Side-chain changes in a minibinder against a DUF4844 protein

The target is a DUF4844 domain-containing protein from Caulobacteraceae: MESYLIDPPADVIQRLDDLLATPKFAADGVLYSGIGDQVAREAAEAIVNAAIAKVRDIIGEPTNSTTVLEIFKAGLQRLDLMDTEDRERAACHIEEIMDCIGLESSQGLLNAFVYGFDVSDLAP

The starting design is a 66-residue minibinder: MRIYSSYLSSEERLEAFKEGLKEGKVYIKKKPSGFYRLTIEAGNYRFPIYRESPALLERLVQAAAA

A model of the two together, with the target as the first chain:
């Protein structure tokens, strides 16, 4: 994993707070049907929210990309029993955290979580 | 809806990605966030590539053009 300092936007804390307030794994009324069992949905949401909170706690100081990716890895490991549809939604939620802080690449973490292989191996 | 793409095994998804690249079925768009979304198509399936560097996405596009 390549380590570098993240360069977050000035309003990163507000962006993360707005993201914390957004429901996770809920039906979007278009394509994603959501996690139907409310207890299971709230448990999965709590895992994503814990990752957001941990990122929020550190992003006010100089932060290495690898520190954030390890936070994501730990959260995704707790979601390892999800089916593919929910794994895709989890990856989208993590991408939203990455958008908030200006993190460019998951370095294979998200694609391995969703697809089970390293997509970089497809491009010599 | 991506439910039906999830019926593939990891090996079947890998082979579908290779097929999509070989056929040049790779599409890129810019998201409102400023980051790029690359999608590989194979048969009736669409496979988004979750957040990767622009350099890797460019290599995937070039691999699809070869």
């Amino acid at each position: 994993m390549e380590s570098y300092l993240i360069d977050p936007p000035a309003d990163v804390i507000q962006r993360l707070d707005d993201l914390l307030a957004t429901p996770k794994f809920a039906a979007d009324g278009v394509l994603y049907s959501g996690i139907g069992d409310q207890v299971a949905r709230e448990a999965a949401e709590a895992i994503v929210n814990a990752a957001i909170a941990k990122v929020r706690d550190i992003i006010g100081e100089p932060t290495n990309s690898t520190t954030v990716l390890e936070i994501f890895k730990a959260g995704l490991q707790r979601l390892d029993l999800m089916d593919t549809e929910d794994r895709e939604r989890a990856a989208c939620h993590i991408e939203e955290i990455m958008d908030c802080i200006g993190l460019e690449s998951s370095q294979g973490l998200l694609n391995a979580f969703v697809y089970g292989f390293d997509v970089s191996d497809l491009a010599p | 809806m991506r439910i039906y793409s999830s019926y593939l095994s990891s090996e079947e998804r890998l082979e579908a990605f290779k097929e999509g690249l070989k056929e040049g079925k790779v599409y890129i768009k810019k998201k409102p966030s400023g980051f790029y979304r690359l999608t590989i198509e194979a048969g009736n399936y669409r496979f988004p590539i979750y957040r990767e560097s622009p350099a890797l996405l460019e290599r995937l596009v070039q691999a699809a053009a070869a």

The site lies mainly in the target's C-terminal part. It combines acidic residues (Glu95, Asp99), a polar stretch from Glu104 to Asn111, and a largely hydrophobic surface formed by Tyr115, Phe117, Val119 and Leu122. All structures and binding outcomes here are computational estimates, and none has been measured.

The first mutant carries Leu14→Lys in the binder's first helix, where leucine rests on target Phe117 and Leu122. Binding is predicted to be preserved, and the starting design is kept. Lysine touches the same residues, probably because its hydrocarbon stem can stand in for leucine.

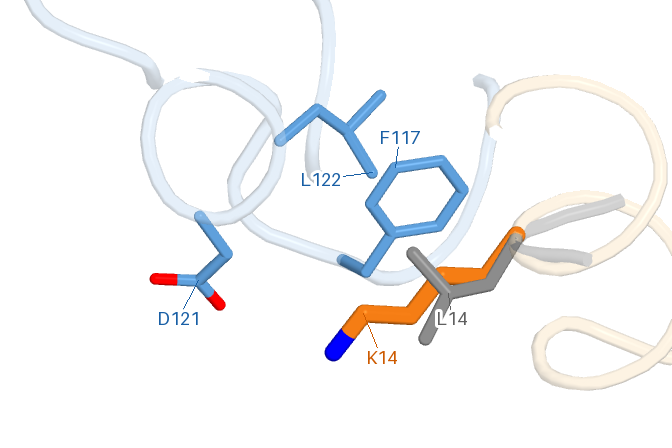
Leu14→Lys beside target Phe117, Asp121 and Leu122, with the old side chain gray, the new one orange and the target's residues blue. The close-ups each come from a single predicted structure, whose polar contacts are dashed; some don't hold up in repeat predictions, and the text doesn't count them.

Ser53→Lys changes a binder loop residue whose backbone hydrogen-bonds to target Ser105. Judged against the best design so far, it confers diminished predicted binding. Lysine keeps that bond and adds a salt bridge to target Glu2, so the contacts do not explain the loss.

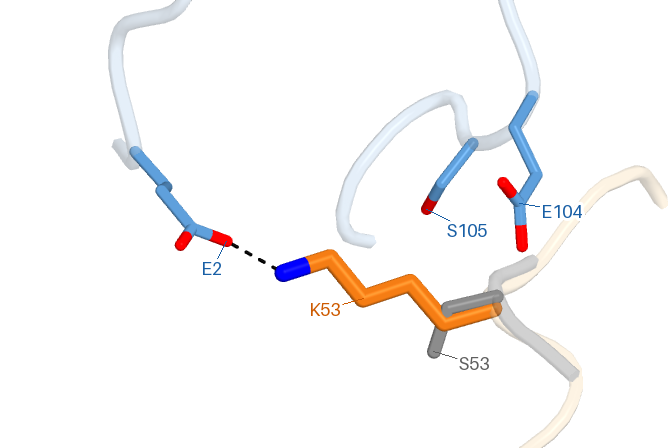
Ser53→Lys with target Glu2, Glu104 and Ser105.

The next mutant combines Leu14→Arg, Phe35→Tyr and Glu52→Ile. In the binder, Leu14 meets the hydrophobic surface, and the strand residue Phe35 lies against target Asp99 and Gly102 through Glu104. The loop residue Glu52 hydrogen-bonds to target Ser105, Asn111 and the Gly108 backbone, and touches Val119. The computed result is a large loss of binding. No reliable complex emerges, and this mutant alone cannot show which mutation is responsible.

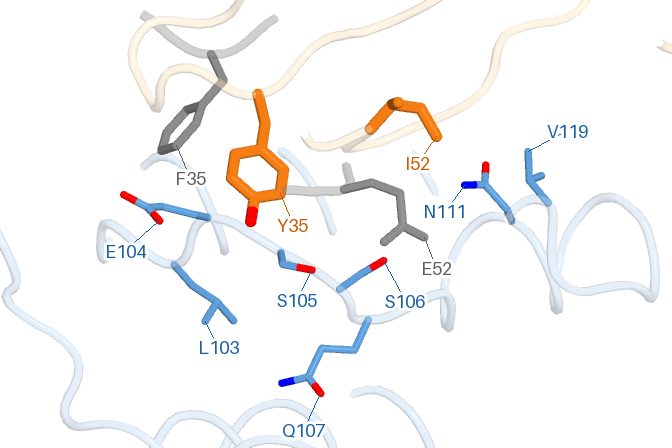
Glu52→Ile and Phe35→Tyr near target Leu103 through Gln107, Asn111 and Val119.

Ala63→Trp enlarges a residue in the binder's second helix that only grazes target Leu122. Introduced into the best design so far, it produces a large loss in predicted binding. Tryptophan reaches target Ala123, but binder Leu60 loses contact with Leu122, suggesting that the bulky ring disturbs neighboring packing.

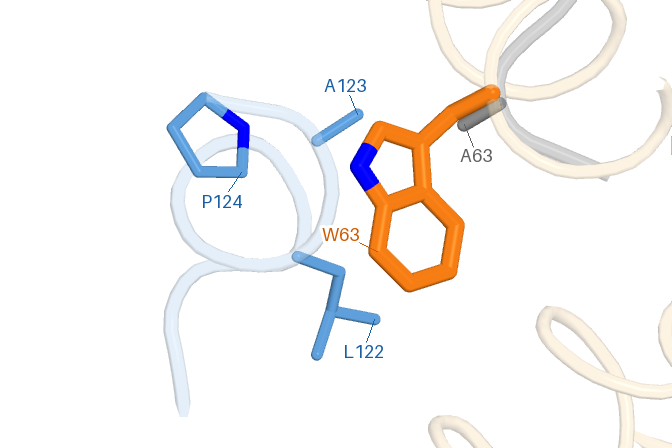
Ala63→Trp with target Leu122, Ala123 and Pro124.

Arg2→Thr, Phe17→Leu and Leu56→Phe are made together. Binder Arg2 brushes target Glu88, Phe17 in the first helix sits against Tyr115, Phe117 and Leu122, and Leu56 in the second rests on Ser120. The mutant is modelled as a roughly equivalent binder and is not adopted. Thr2 has no lasting contact, Leu17 lets go of Tyr115, and Phe56 adds Val119, while binder Glu52 gains hydrogen bonds to target Ser106 and Gln107. These effects may offset one another.

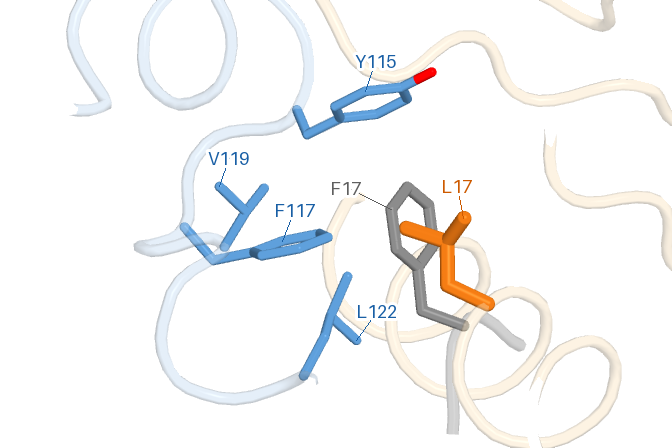
Phe17→Leu with target Tyr115, Phe117, Val119 and Leu122.

Phe17→Trp puts a larger ring against the same target residues, Tyr115, Phe117 and Leu122. It would seem to leave predicted affinity far lower. Tryptophan trades Tyr115 for Val119. Leu17 also lacked the Tyr115 contact without an overall penalty in its combination, so excess bulk is the likelier cause.

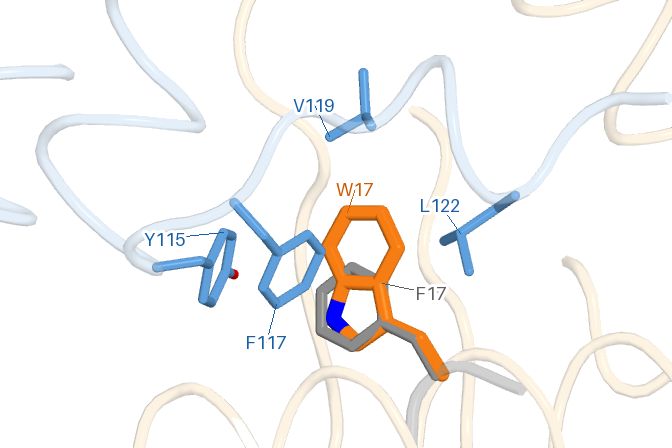
Phe17→Trp with target Tyr115, Phe117, Val119 and Leu122.

Arg51→Leu replaces a binder loop residue that forms a salt bridge with target Asp99, lies along Met98, Glu104 and Ser105, and makes backbone-mediated hydrogen bonds with Glu95, Leu103 and Ser106. Predicted binding is severely impaired, and the binder has no dependable placement. Leucine lacks the charge, reach and side-chain hydrogen-bond donors that appear to suit this acidic patch.

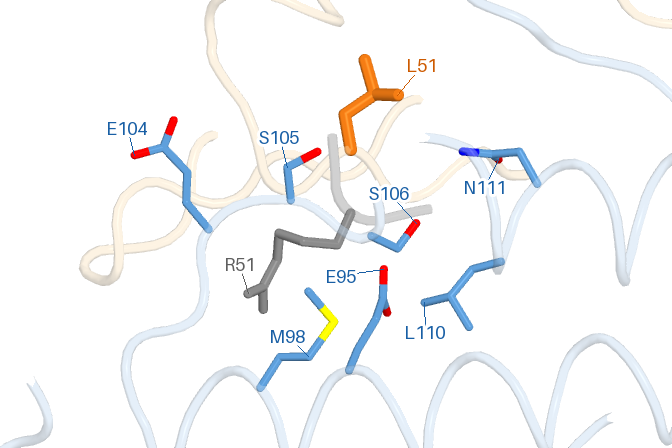
Arg51→Leu laid onto the earlier design's pose, with target Glu95, Met98, Glu104 through Ser106, Leu110 and Asn111.

Glu52→Tyr changes the binder residue bonded to target Ser105, Gly108 and Asn111. Against the best design so far, it confers greatly diminished computed binding. Tyrosine only skims Glu104 and Ser105, and binder residues 10 and 17 lose hold of target Tyr115. The ring probably cannot reproduce the carboxylate's hydrogen bonds, and the interface shifts.

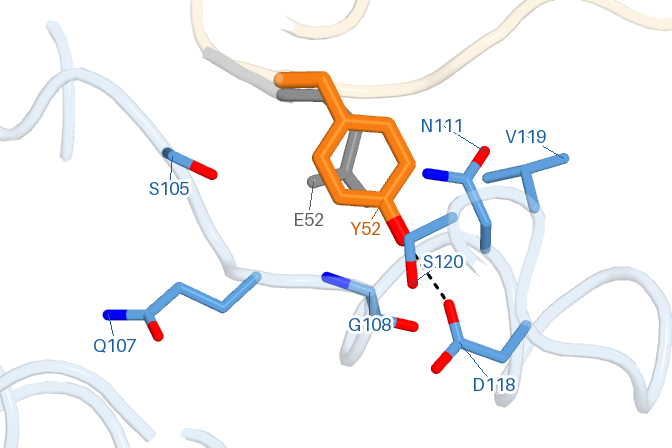
Glu52→Tyr with target Ser105, Gln107, Gly108, Asn111 and Asp118 through Ser120.

Ala63→Ile returns to the binder position just within reach of target Leu122. The predicted result is a gain in binding, and this mutant becomes the best design so far. Ile63 and binder Arg59 both settle against target Ala123, and binder Ser10 picks up Gly116. A medium-sized hydrophobic side chain seems to fill space that alanine leaves empty, without tryptophan's crowding.

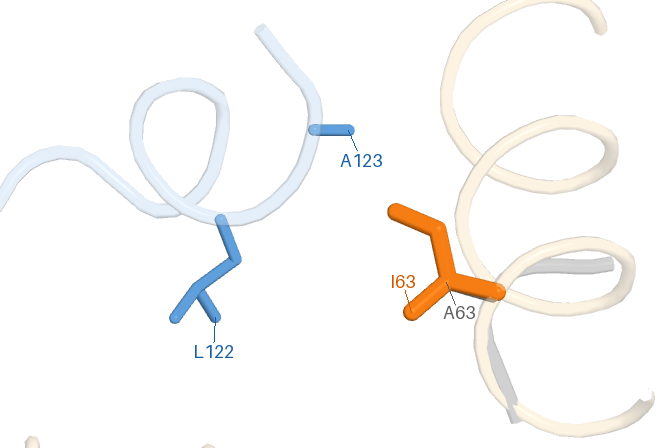
Ala63→Ile with target Leu122 and Ala123.

Tyr4→Ser shortens a residue near the binder's N-terminus that, in the Ile63 design, hydrogen-bonds to the backbone of target Leu31 and leans on Glu85. It produces no net change in modelled binding and is set aside. Serine makes only faint contact with Thr84 and Glu85, so the tyrosine's interactions appear to contribute little.

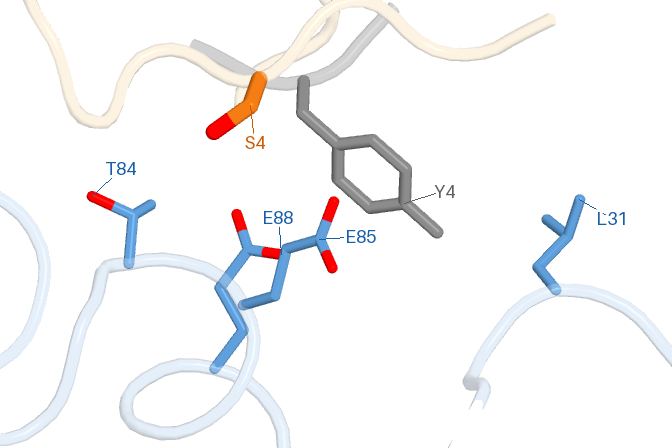
Tyr4→Ser with target Leu31, Thr84, Glu85 and Glu88.

Another mutant joins Ser6→Lys, Phe35→Arg and Glu52→Ile. Binder Ser6, in a loop, touches target Thr84, Phe35 covers Asp99, Gly102 and Glu104, and Glu52 bonds to the polar stretch. Set against the best design so far, it is predicted to be a far weaker binder. Its position on the target is unresolved. It shares Glu52→Ile with an earlier combination, which hints at a common cause.

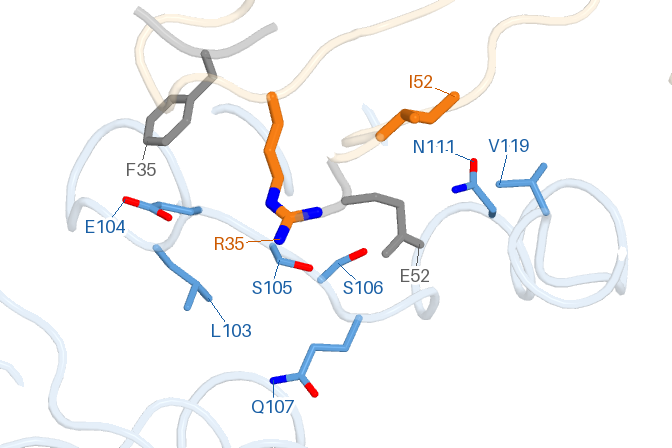
Glu52→Ile and Phe35→Arg near target Leu103 through Gln107, Asn111 and Val119.

Glu52→Ile is then made alone, replacing the carboxylate that faces target Ser105, Gly108 and Asn111. Expected affinity appears far lower, again without a credible complex. Isoleucine's side chain cannot accept hydrogen bonds and probably leaves these polar groups unpartnered. This mutation could account for both combinations that contain it, so their other mutations cannot be judged.

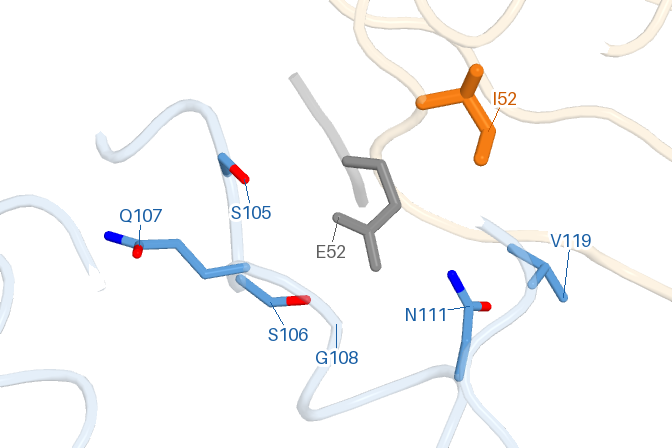
Glu52→Ile with target Ser105 through Gly108, Asn111 and Val119.

Ser10→Ala removes a hydroxyl in the binder's first helix, where serine hydrogen-bonds to the backbone of target Tyr115 and touches Gly116. Computed binding is preserved, and the best design so far stands. Alanine keeps only the Gly116 contact, suggesting that the hydrogen bond is dispensable.

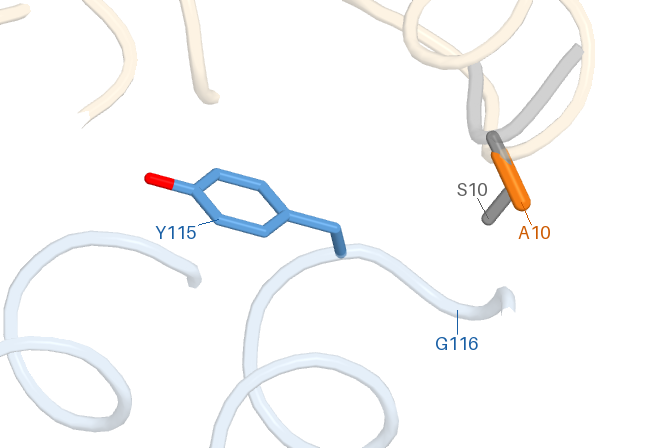
Ser10→Ala with target Tyr115 and Gly116.

Ser10→His places a ring at that position, next to target Tyr115 and Gly116. It confers diminished predicted binding. Histidine still touches Gly116 but lacks the hydrogen bond, and binder Glu52 loses contact with target Val119. Since alanine does without the same bond, size so close to the target backbone is the more plausible problem.

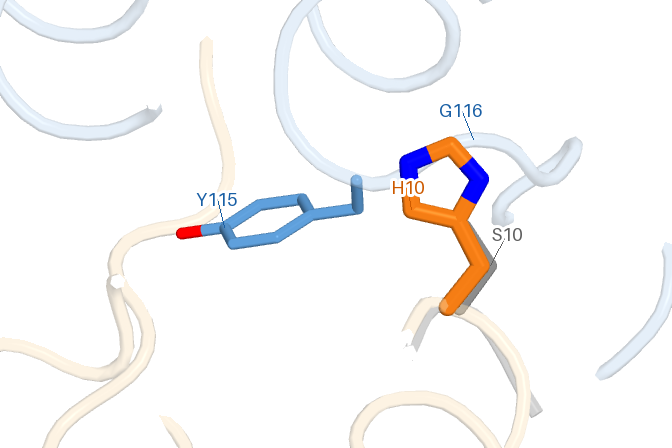
Ser10→His with target Tyr115 and Gly116.

Phe35→Asn, Phe47→Trp and Glu52→Leu come together. Binder Phe35 lies by target Asp99, Gly102 and Glu104, the strand residue Phe47 rests on Tyr115, and Glu52 engages the polar stretch. The modelled result is a large loss of binding, with no trustworthy arrangement of the chains. Losing the carboxylate is a likely contributor, given the other mutants at position 52, but these mutations are not separated.

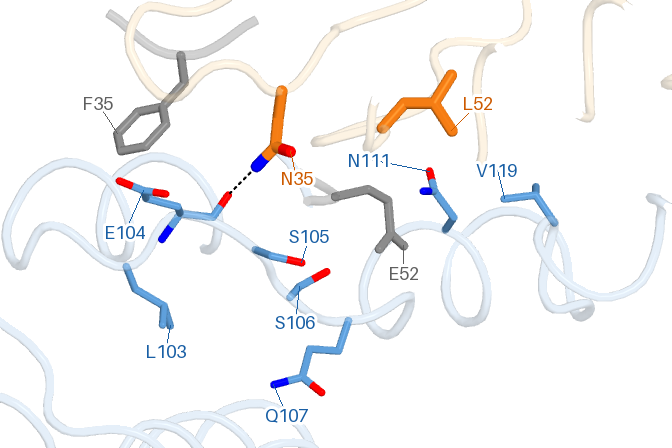
Glu52→Leu and Phe35→Asn near target Leu103 through Gln107, Asn111 and Val119.

Leu56→His alters the residue in the binder's second helix that rests on target Ser120. Introduced into the best design so far, it produces a large loss in predicted binding. No well-defined complex remains to explain this. Phenylalanine was tolerated here in a combination, so histidine's polarity may matter more than its ring.

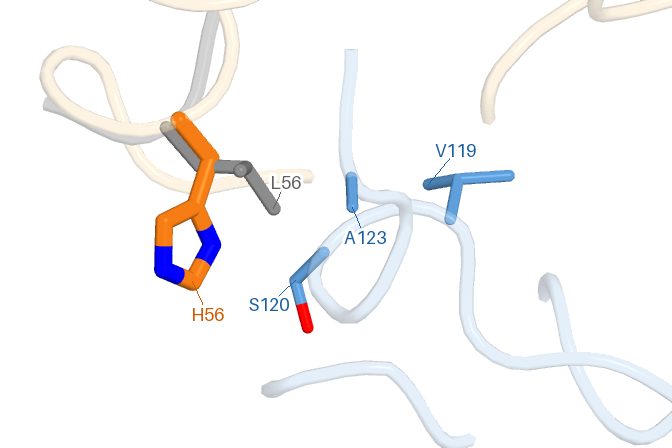
Leu56→His with target Val119, Ser120 and Ala123.

Ser10→Ala, Leu14→Lys and Phe17→Met are combined along the binder's first helix. Ser10 contacts target Tyr115 and Gly116, Leu14 meets Phe117 and Leu122, and Phe17 touches Tyr115, Phe117 and Leu122. The mutant is predicted to be a stronger binder than the best design so far, and it is adopted. Ala10 stays on Gly116, Lys14 keeps Phe117 and exchanges Leu122 for a salt bridge with Asp121, and Met17 retains phenylalanine's partners. Flexible methionine and the new charge pair may suit this surface together. However, Ala10 and Lys14 each changed little alone (Lys14 in the starting design), and Met17 is untested alone, so no single mutation earns the credit.

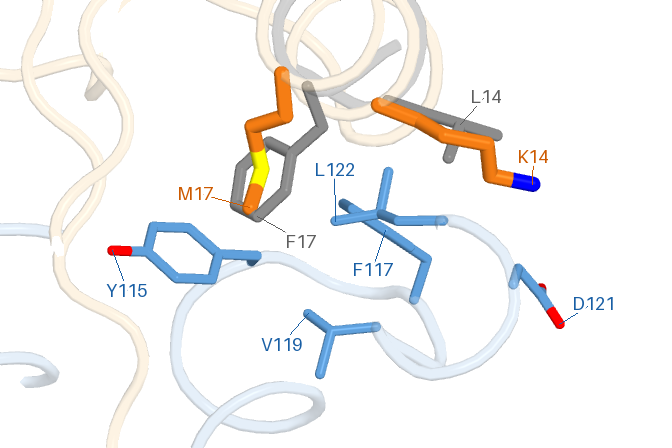
Phe17→Met and Leu14→Lys with target Tyr115, Phe117, Val119, Asp121 and Leu122.

The best design overall carries Ser10→Ala, Leu14→Lys, Phe17→Met and Ala63→Ile, has a confidently modelled interface, and is predicted to bind better than the starting design: MRIYSSYLSAEERKEAMKEGLKEGKVYIKKKPSGFYRLTIEAGNYRFPIYRESPALLERLVQIAAA

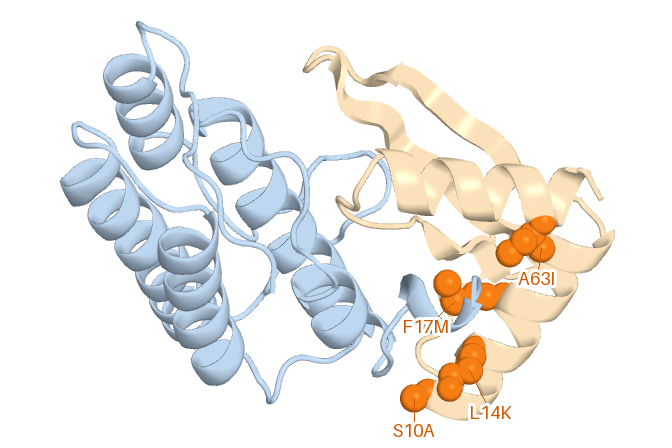
The whole final complex, with the target pale blue, the binder pale orange and the side chains that differ from the start as orange spheres.

For this target, the predictions favor a binder loop with arginine at 51, pairing with target Asp99, and glutamate at 52, accepting hydrogen bonds from Gly108 and Asn111. Binder Tyr50 lies broadly across the neighboring target helices, and Arg37 pairs with target Glu95, although neither was varied. Along the target's surface from Tyr115 to Ala123, the predictions favor a small residue at binder position 10, leucine or lysine at 14, a hydrophobic side chain no larger than phenylalanine at 17, a nonpolar one at 56, and a medium-sized one such as isoleucine at 63. They argue against leucine at 51, aliphatic or aromatic replacements at 52, tryptophan at 17 or 63, histidine at 10 or 56, and lysine at 53.